An arginine on one of the target's helices supplies a positive charge at an otherwise largely uncharged site, most of which lies along neighboring strands. The target is a polyketide cyclase from Mycobacteriaceae, or possibly one domain of it, and the binder is a nanobody. Every gain, loss or lack of change described here is a computed estimate, as is every structure, and none was measured.

Target sequence: MLMPSFKLQPLVESDFNTSDFVYTFSTPLPKDAATVWAELNGESPLHWCKAINKIGWTSPEPRGVGSTRTAKLALPGAAVNERFIVWEESPERYRNAFTVETATFPGTKRFGELYEVVGTATGSLFTWSFFIEPTLGFTRHLKPVIRRGLSGLITDTQKHFA

Starting nanobody: EVQLQASGGGLVQAGGSLRLSCAASGRTSSINVMAWFRQAPGKEREFVTAIFVKEGAASYTDSVKGRFTISRDNAKNTVYLEMNSLKPEDTAVYYCATVKEEVYGIGYSEDDYDYWGQGTQVTVSS

This is the structural model for those sequences.
């Protein structure tokens, strides 16, 4: 085995309502909500993000709660295995969230993400929330660094759909 | 570079209304998001609402949805916050903020914003 595997603790949906470990970004996109949603959950999710090498589904269709993905990050050797815990689709609003079950790197106790796409008069509003709880001693000084590192994902998404 | 001037605060009875303004001056052509934060005594600044000034789309924290409305007047580089059905827990210093770079979307933390106006006090008596 060339890659280590570290088990994370699971998230539940209500964890995204806390402020301590949650980082949330929104951007308008000029495409309608269904179009954005289809690309977010297609065969090559988030291929436009520079920080992500490749994301692939590891569970069969149909997509929903319990679906799994492997995300290989741009940092060599860094990968996570994700399980969806929320999946809601309705007219004008799409929403899902996953918990990371394992990672190839240590240092994170709980990790997950929530995606929301809402239709608007000019296209859609995309919201991306990250829950990241480190296992090591954590100070308020780390939050701006983490937030800055995550903001590039939002910028890449904005540019992709422009 | 960018200067923000917040105004319109005051003392109001619960159930009342106020309208806040945030005027931007300086290098305003790169501004695409304007936000309102508030800080109650002893608490951290918290996100209230923001607007994408070109698109008009807005985001609100849950506690103000249905009571507060953000709008913009792009000819004046000004955003407004209409606050209705005010409650004592809305008492805070209200700050407007923006980012120096055009490319970012709405952030919900004070750390996401580069330029800040001086605060305007809103006091809601019970």
């Amino acid at each position: 085995m060339l890659m280590p595997s570290f088990k994370l603790q699971p998230l539940v949906e209500s964890d995204f309502n806390t402020s301590d470990f949650v980082y949330t970004f929104s951007t308008p996109l000029p495409k309608d909500a269904a179009t954005v949603w289809a690309e977010l959950n297609g065969e090559s999710p988030l291929h436009w993000c520079k920080a992500i090498n490749k994301i692939g589904w590891t569970s069969p269709e149909p997509r929903g709660v319990g679906s799994t993905r492997t995300a290989k990050l741009a940092l060599p050797g860094a990968a996570v295995n994700e399980r969806f815990i929320v999946w809601e689709e309705s007219p004008e609003r799409y929403r899902n969230a996953f918990t990371v079950e394992t990672a190839t790197f240590p240092g994170t106790k709980r990790f997950g993400e929530l995606y929301e796409v809402v239709g608007t008069a000019t296209g859609s509003l995309f919201t991306w929330s990250f829950f990241i709880e480190p296992t090591l001693g954590f100070t308020r000084h780390l939050k701006p660094v983490i937030r800055r590192g995550l903001s590039g994902l939002i910028t890449d998404t904005q540019k992709h759909f422009a | 570079e960018v200067q923000l001037q917040a105004s319109g605060g005051g003392l109001v009875q619960a159930g009342g209304s106020l309208r806040l303004s945030c005027a931007a001056s300086g290098r305003t052509s790169s501004i695409n998001v304007m936000a309102w934060f508030r800080q109650a005594p002893g608490k951290e600044r918290e996100f209230v609402t923001a607007i994408f000034v070109k698109e008009g789309a807005a985001s609100y924290t849950d506690s103000v949805k249905g009571r507060f409305t953000i709008s913009r007047d792009n000819a004046k580089n000004t955003v407004y916050l209409e606050m209705n059905s005010l409650k004592p827990e809305d008492t805070a210093v209200y700050y407007c903020a923006t980012v120096k770079e055009e490319v970012y979307g709405i952030g919900y933390s004070e750390d996401d914003y580069d330029y800040w106006g001086q605060g305007t006090q809103v006091t809601v008596s019970s």

Residues are numbered sequentially along each chain, not by an antibody scheme. In the starting model, the nanobody's CDR3 loop reached both the target's strand at Thr24 to Ser26 and its helix at Arg147 and Ser151, while CDR2 lay against the target's Thr27, Pro28 and Leu125. Each candidate was made from, and compared with, the best design so far, called the parent.

The first replacement was Tyr104→Glu in CDR3, where the tyrosine rested against the target's Ser151. This candidate was far inferior by the score. It could not be placed reliably on the target, so there were no new contacts to read. A flexible, charged side chain may have been a poor substitute for a broad ring.

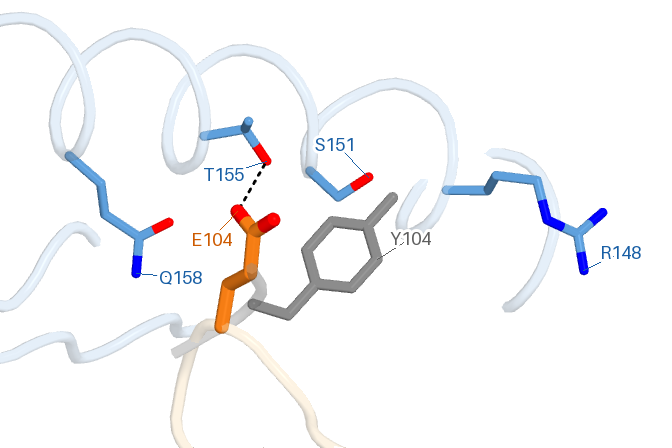
Tyr104→Glu near the target's Arg148, Ser151, Thr155 and Gln158, with the old side chain gray, the new one orange and target residues blue. Throughout, dashed lines are the polar contacts of just the one model drawn; the text goes by what most predictions agree on, which may be fewer bonds.

Tyr108→Phe removed the hydroxyl from a CDR3 residue that lay across the target's Thr24, Phe25 and Ser26 and hydrogen-bonded to Ser26. The change was predicted to strengthen binding, and it became the parent. The phenylalanine touched Thr24 and Ser26 and formed a backbone-to-backbone hydrogen bond with Thr24, while the binder's Phe52 gained contact with Ser26. A closer pairing of the backbones may have outweighed the lost bond.

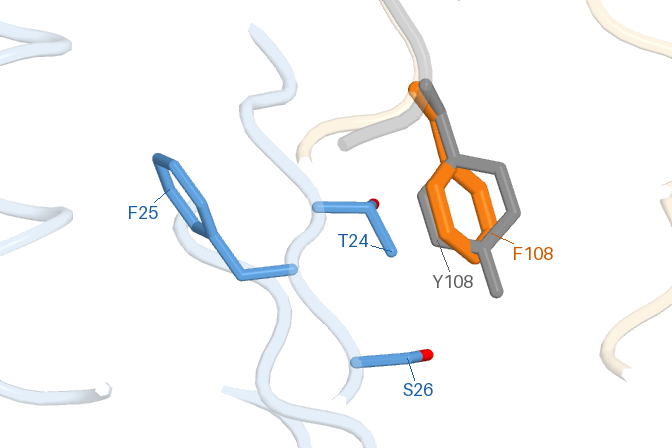
Tyr108→Phe beside the target's Thr24, Phe25 and Ser26.

In CDR2, Glu55→Asp shortened a side chain that leaned on the target's Pro28. Affinity was expected to fall sharply, and the model gave no dependable binding position. Both residues are acidic, which suggests that glutamate's extra methylene mattered, perhaps by giving the proline ring a nonpolar surface to meet.

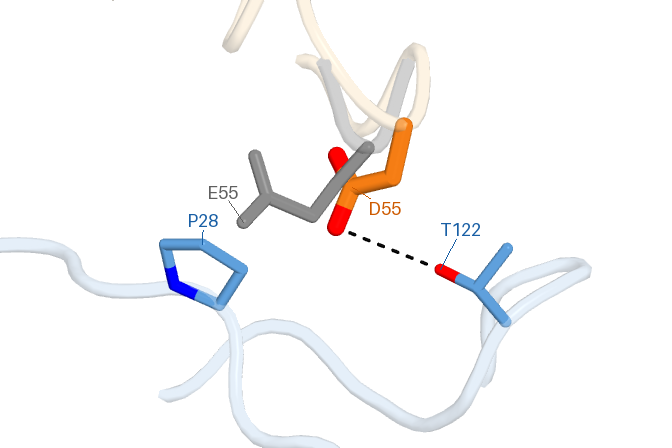
Glu55→Asp with the target's Pro28 and Thr122.

Glu55→Trp put a large aromatic group at the same Pro28 contact. It was predicted to weaken binding greatly, again leaving the complex uncertain. Tryptophan often stacks well against proline, but it may have been too bulky here.

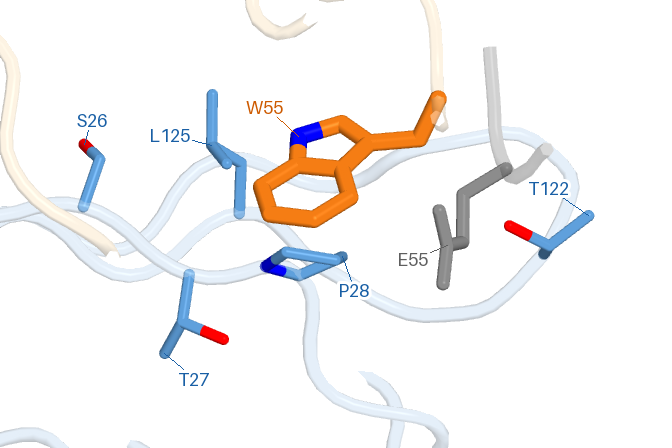
Glu55→Trp with the target's Ser26, Thr27, Pro28, Thr122 and Leu125.

Gly107→Tyr added a side chain at a CDR3 position that only grazed the target's Thr24 and Phe25. By the score, the result was much inferior to the parent, and no trustworthy arrangement emerged. The loop may need glycine's backbone freedom, or there may be no room for a ring.

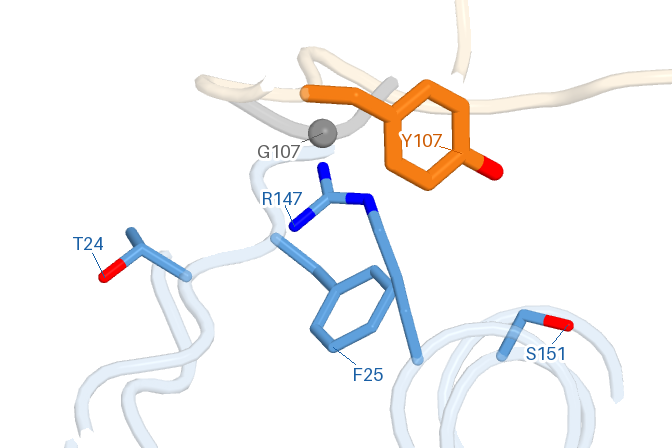
Gly107→Tyr near the target's Thr24, Phe25, Arg147 and Ser151.

Another CDR3 glycine, in faint contact with the target's Ser26, Thr27 and Ile154, was changed by Gly105→Ile. This replacement was expected to enhance affinity and was carried forward. The isoleucine settled against the target's Phe25 and Ile154, probably filling a hydrophobic space between strand and helix. Nearby, the binder's Tyr104 gained contact with Pro28, and its Phe108 traded Ser26 for Phe25.

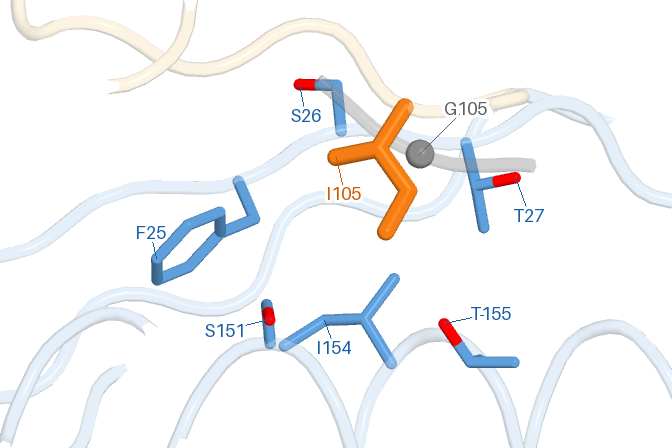
Gly105→Ile among the target's Phe25, Ser26, Thr27, Ser151, Ile154 and Thr155.

Ile105→Tyr then enlarged the residue lying against Phe25 and Ile154. The candidate was inferior by the score. Tyrosine kept both contacts and added the target's Ser151, but the binder's Phe52 lost Ser26 and Leu125, and its Tyr104 lost Pro28. The larger ring seems to have fitted at its neighbors' expense.

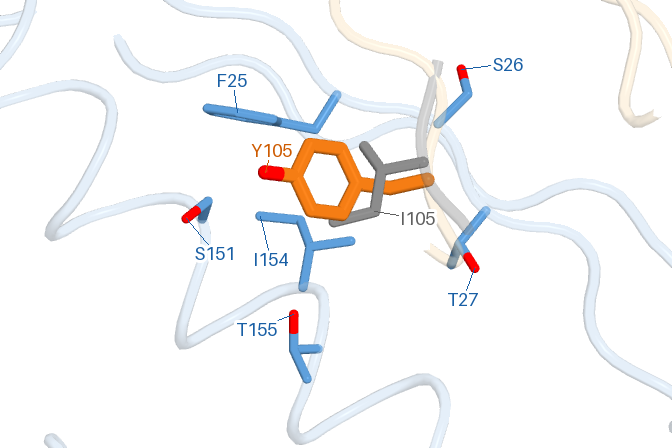
Ile105→Tyr among the target's Phe25, Ser26, Thr27, Ser151, Ile154 and Thr155.

Phe52→Met altered a CDR2 residue that covered the target's Ser26, Thr27, Pro28 and Leu125. The prediction was for much weaker binding, with no reliable placement of the nanobody. Methionine is also hydrophobic, so the ring's flat, rigid shape was probably what suited this surface.

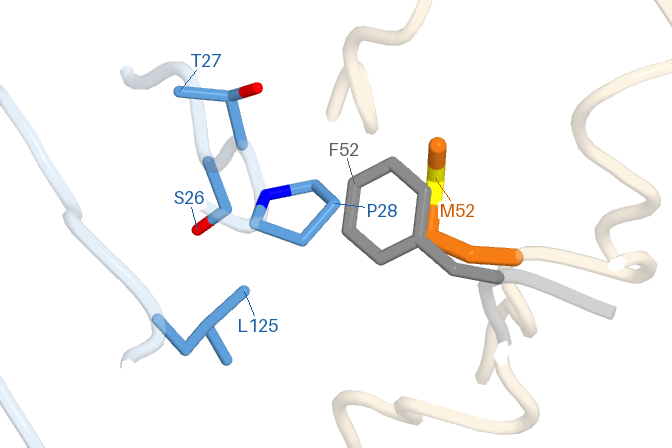
Phe52→Met with the target's Ser26, Thr27, Pro28 and Leu125.

Asp112→Tyr replaced the CDR3 residue that lay against the target's Arg147 and formed a salt bridge with it. A large reduction in affinity was expected. The tyrosine touched Arg147 and Phe25, but the salt bridge was gone, as were the contacts from the binder's Phe52 to Ser26 and from its Tyr104 to Pro28. Added surface apparently could not make up for the charge pair.

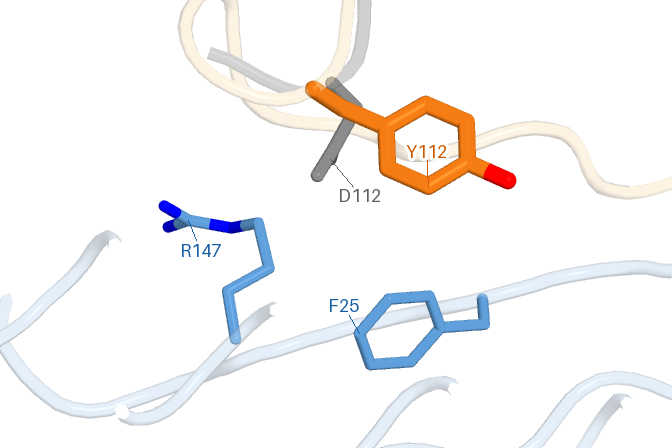
Asp112→Tyr beside the target's Phe25 and Arg147.

Ser109→Asp brought a negative charge to a CDR3 position that touched and hydrogen-bonded to the same arginine. It was predicted to weaken binding. The aspartate still met Arg147, but lost the hydrogen bond and formed no salt bridge, and the binder's Phe52 slipped off Ser26. With Asp112 already paired to the arginine, a second acid may have lacked a good angle of approach.

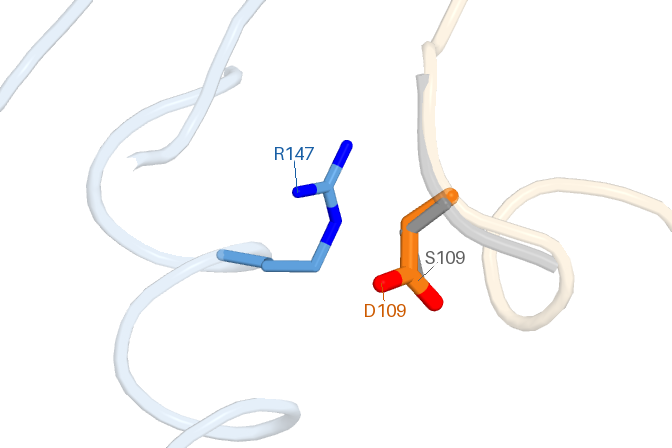
Ser109→Asp beside the target's Arg147.

Back in CDR2, Ala57→Val enlarged a small residue touching the target's Leu125. This candidate was superior by the score and took over as parent. Valine kept Leu125 and reached the target's Thr120, while the binder's Glu55 gained Thr122 and its Ile105 gained Ser151. The fuller hydrophobic contact plausibly outweighed two losses, Phe52's contact with Ser26 and Phe108's backbone bond to Thr24.

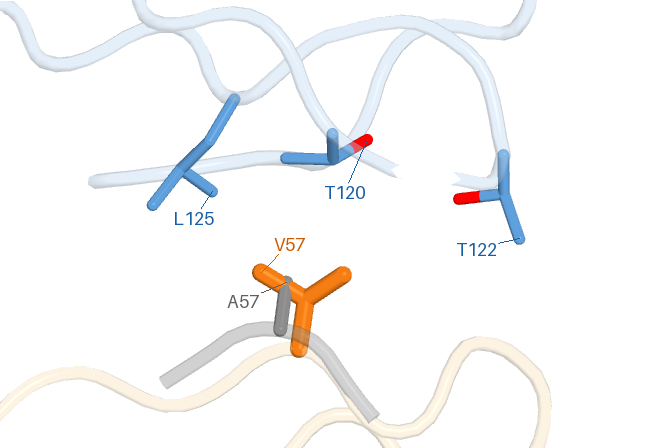
Ala57→Val with the target's Thr120, Thr122 and Leu125.

The next candidate combined Ala58→Gly + Tyr104→Ser + Ile106→Pro. Ala58 in CDR2 had no lasting target contact, Tyr104 by now touched Pro28 and made a backbone hydrogen bond to Thr27, and Ile106 in CDR3 bonded backbone to backbone with Ser26. Together they were expected to reduce affinity severely. Ser104 held no stable contact, Gly58 merely brushed Leu125, and Pro106 only skimmed Phe25, Ser26 and Arg147. Proline lacks a backbone NH and can disrupt strand pairing, but its effect could not be separated from the loss of the tyrosine ring or the change at 58.

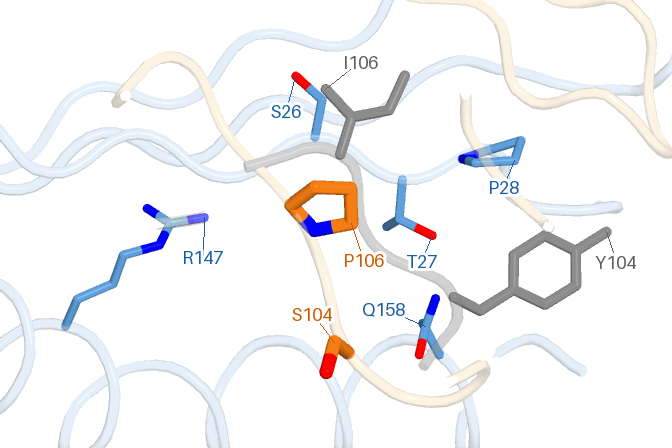
Ile106→Pro and Tyr104→Ser near the target's Ser26, Thr27, Pro28, Arg147 and Gln158.

Ile105→Gly restored the original residue where isoleucine now touched the target's Phe25, Ser151, Ile154 and Thr155. Predicted binding weakened greatly. Glycine made only glancing contact with Ser26, Thr27 and Ile154, while the binder's Glu55 lost Thr122 and its Tyr104 moved from Pro28 to Gln158. This supported the idea that a side chain at 105 fills a gap and steadies the surrounding contacts.

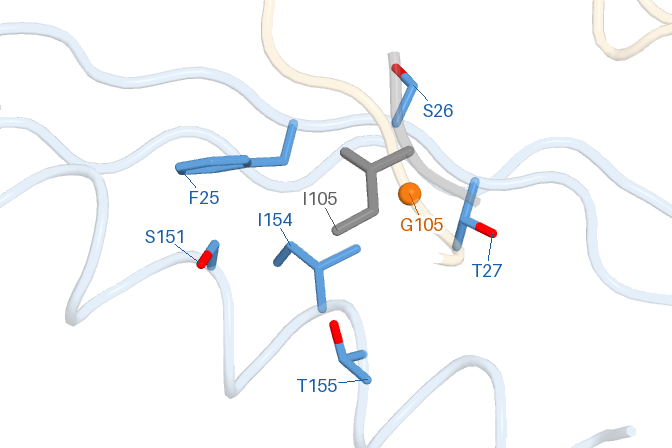
Ile105→Gly among the target's Phe25, Ser26, Thr27, Ser151, Ile154 and Thr155.

Phe108→Ile exchanged the ring lying on the target's Thr24 and Phe25 for a branched side chain. The score rated it inferior to the parent. Isoleucine retained only Thr24, suggesting that an aromatic ring spans this stretch of strand better.

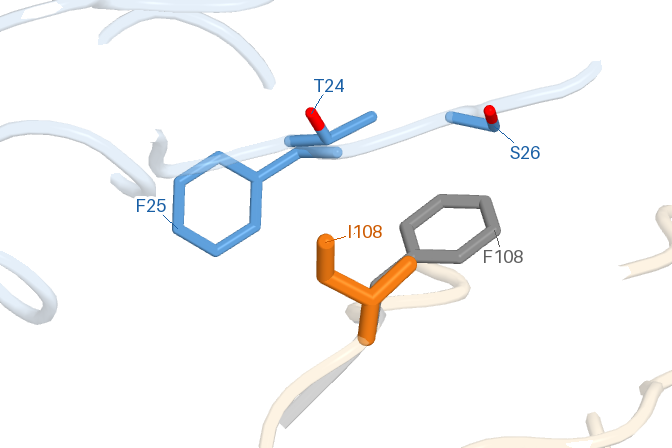
Phe108→Ile beside the target's Thr24, Phe25 and Ser26.

Glu55→Gln + Val57→Ile + Asp112→Gln changed the binder's contacts with Pro28 and Thr122, with Thr120 and Leu125, and with Arg147, respectively. The combination was far inferior by the score. Gln55 kept only Pro28, Ile57 kept both of valine's partners, and Gln112 touched Arg147 without a salt bridge. Losing that bridge is a plausible cause, in line with Asp112→Tyr, though none of these replacements was tried alone.

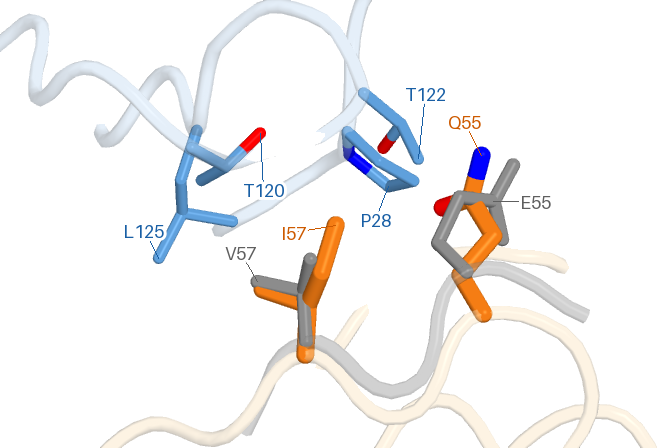
Val57→Ile and Glu55→Gln with the target's Pro28, Thr120, Thr122 and Leu125.

In Lys54→Ser + Lys100→Arg + Phe108→Tyr, the two lysines, in CDR2 and CDR3, had no persistent target contact, while the phenylalanine lay on Thr24 and Phe25. The set was expected to enhance affinity and was kept. Tyr108 regained its contact and hydrogen bond with Ser26, Ser54 and Arg100 made no lasting contacts, and the binder's Ser109 stopped resting against Arg147. Phenylalanine had earlier been preferred at 108, so either its setting had changed or the other two replacements helped in ways the contacts do not explain.

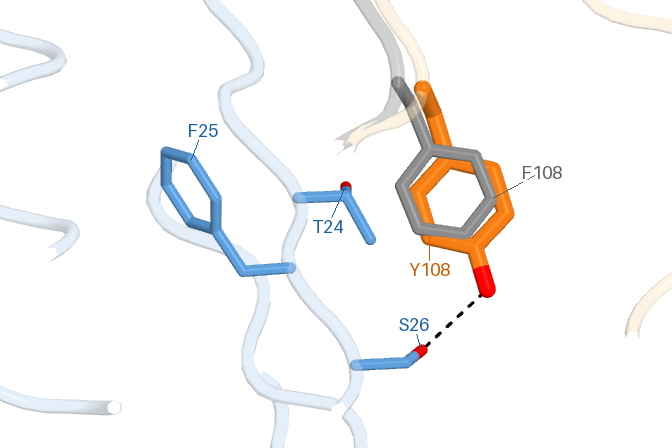
Phe108→Tyr beside the target's Thr24, Phe25 and Ser26.

That candidate was the best overall, far superior to the start by the score and with a confidently modelled interface. It carried Lys54→Ser + Ala57→Val + Lys100→Arg + Gly105→Ile, with position 108 back at its original tyrosine.

Final nanobody: EVQLQASGGGLVQAGGSLRLSCAASGRTSSINVMAWFRQAPGKEREFVTAIFVSEGVASYTDSVKGRFTISRDNAKNTVYLEMNSLKPEDTAVYYCATVREEVYIIGYSEDDYDYWGQGTQVTVSS

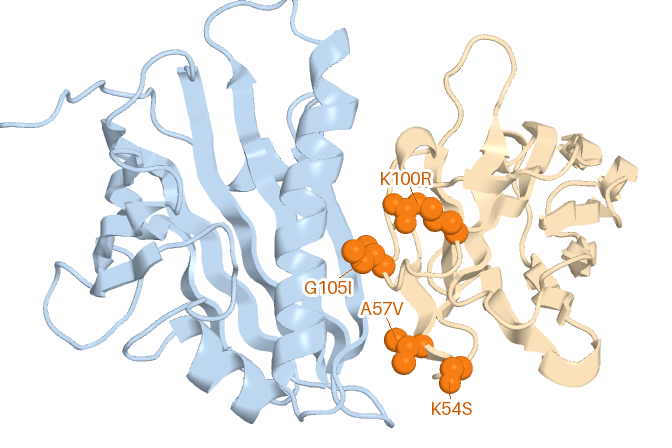
The whole final complex, with the target pale blue, the binder pale orange and side chains that differ from the start as orange spheres.

For this target, the predictions favor a CDR3 that follows the strand while also holding the helix. That means isoleucine at binder position 105 against the target's Phe25 and Ile154, a backbone at 106 able to bond with Ser26, an aromatic ring at 108 along Thr24 to Ser26, and aspartate at 112 paired with Arg147. Around the target's Pro28 they favor the rings of the binder's Phe52 and Tyr104 and the reach of its Glu55, with valine at 57 meeting Thr120 and Leu125.

They argue against giving up the salt bridge or those rings, adding an acid at 109, or swapping Glu55 for a shorter or much bulkier residue. Nor do they favor bulk for its own sake: tyrosine fared worse than glycine at 107, and at 105 a medium-sized hydrophobic side chain did better than either.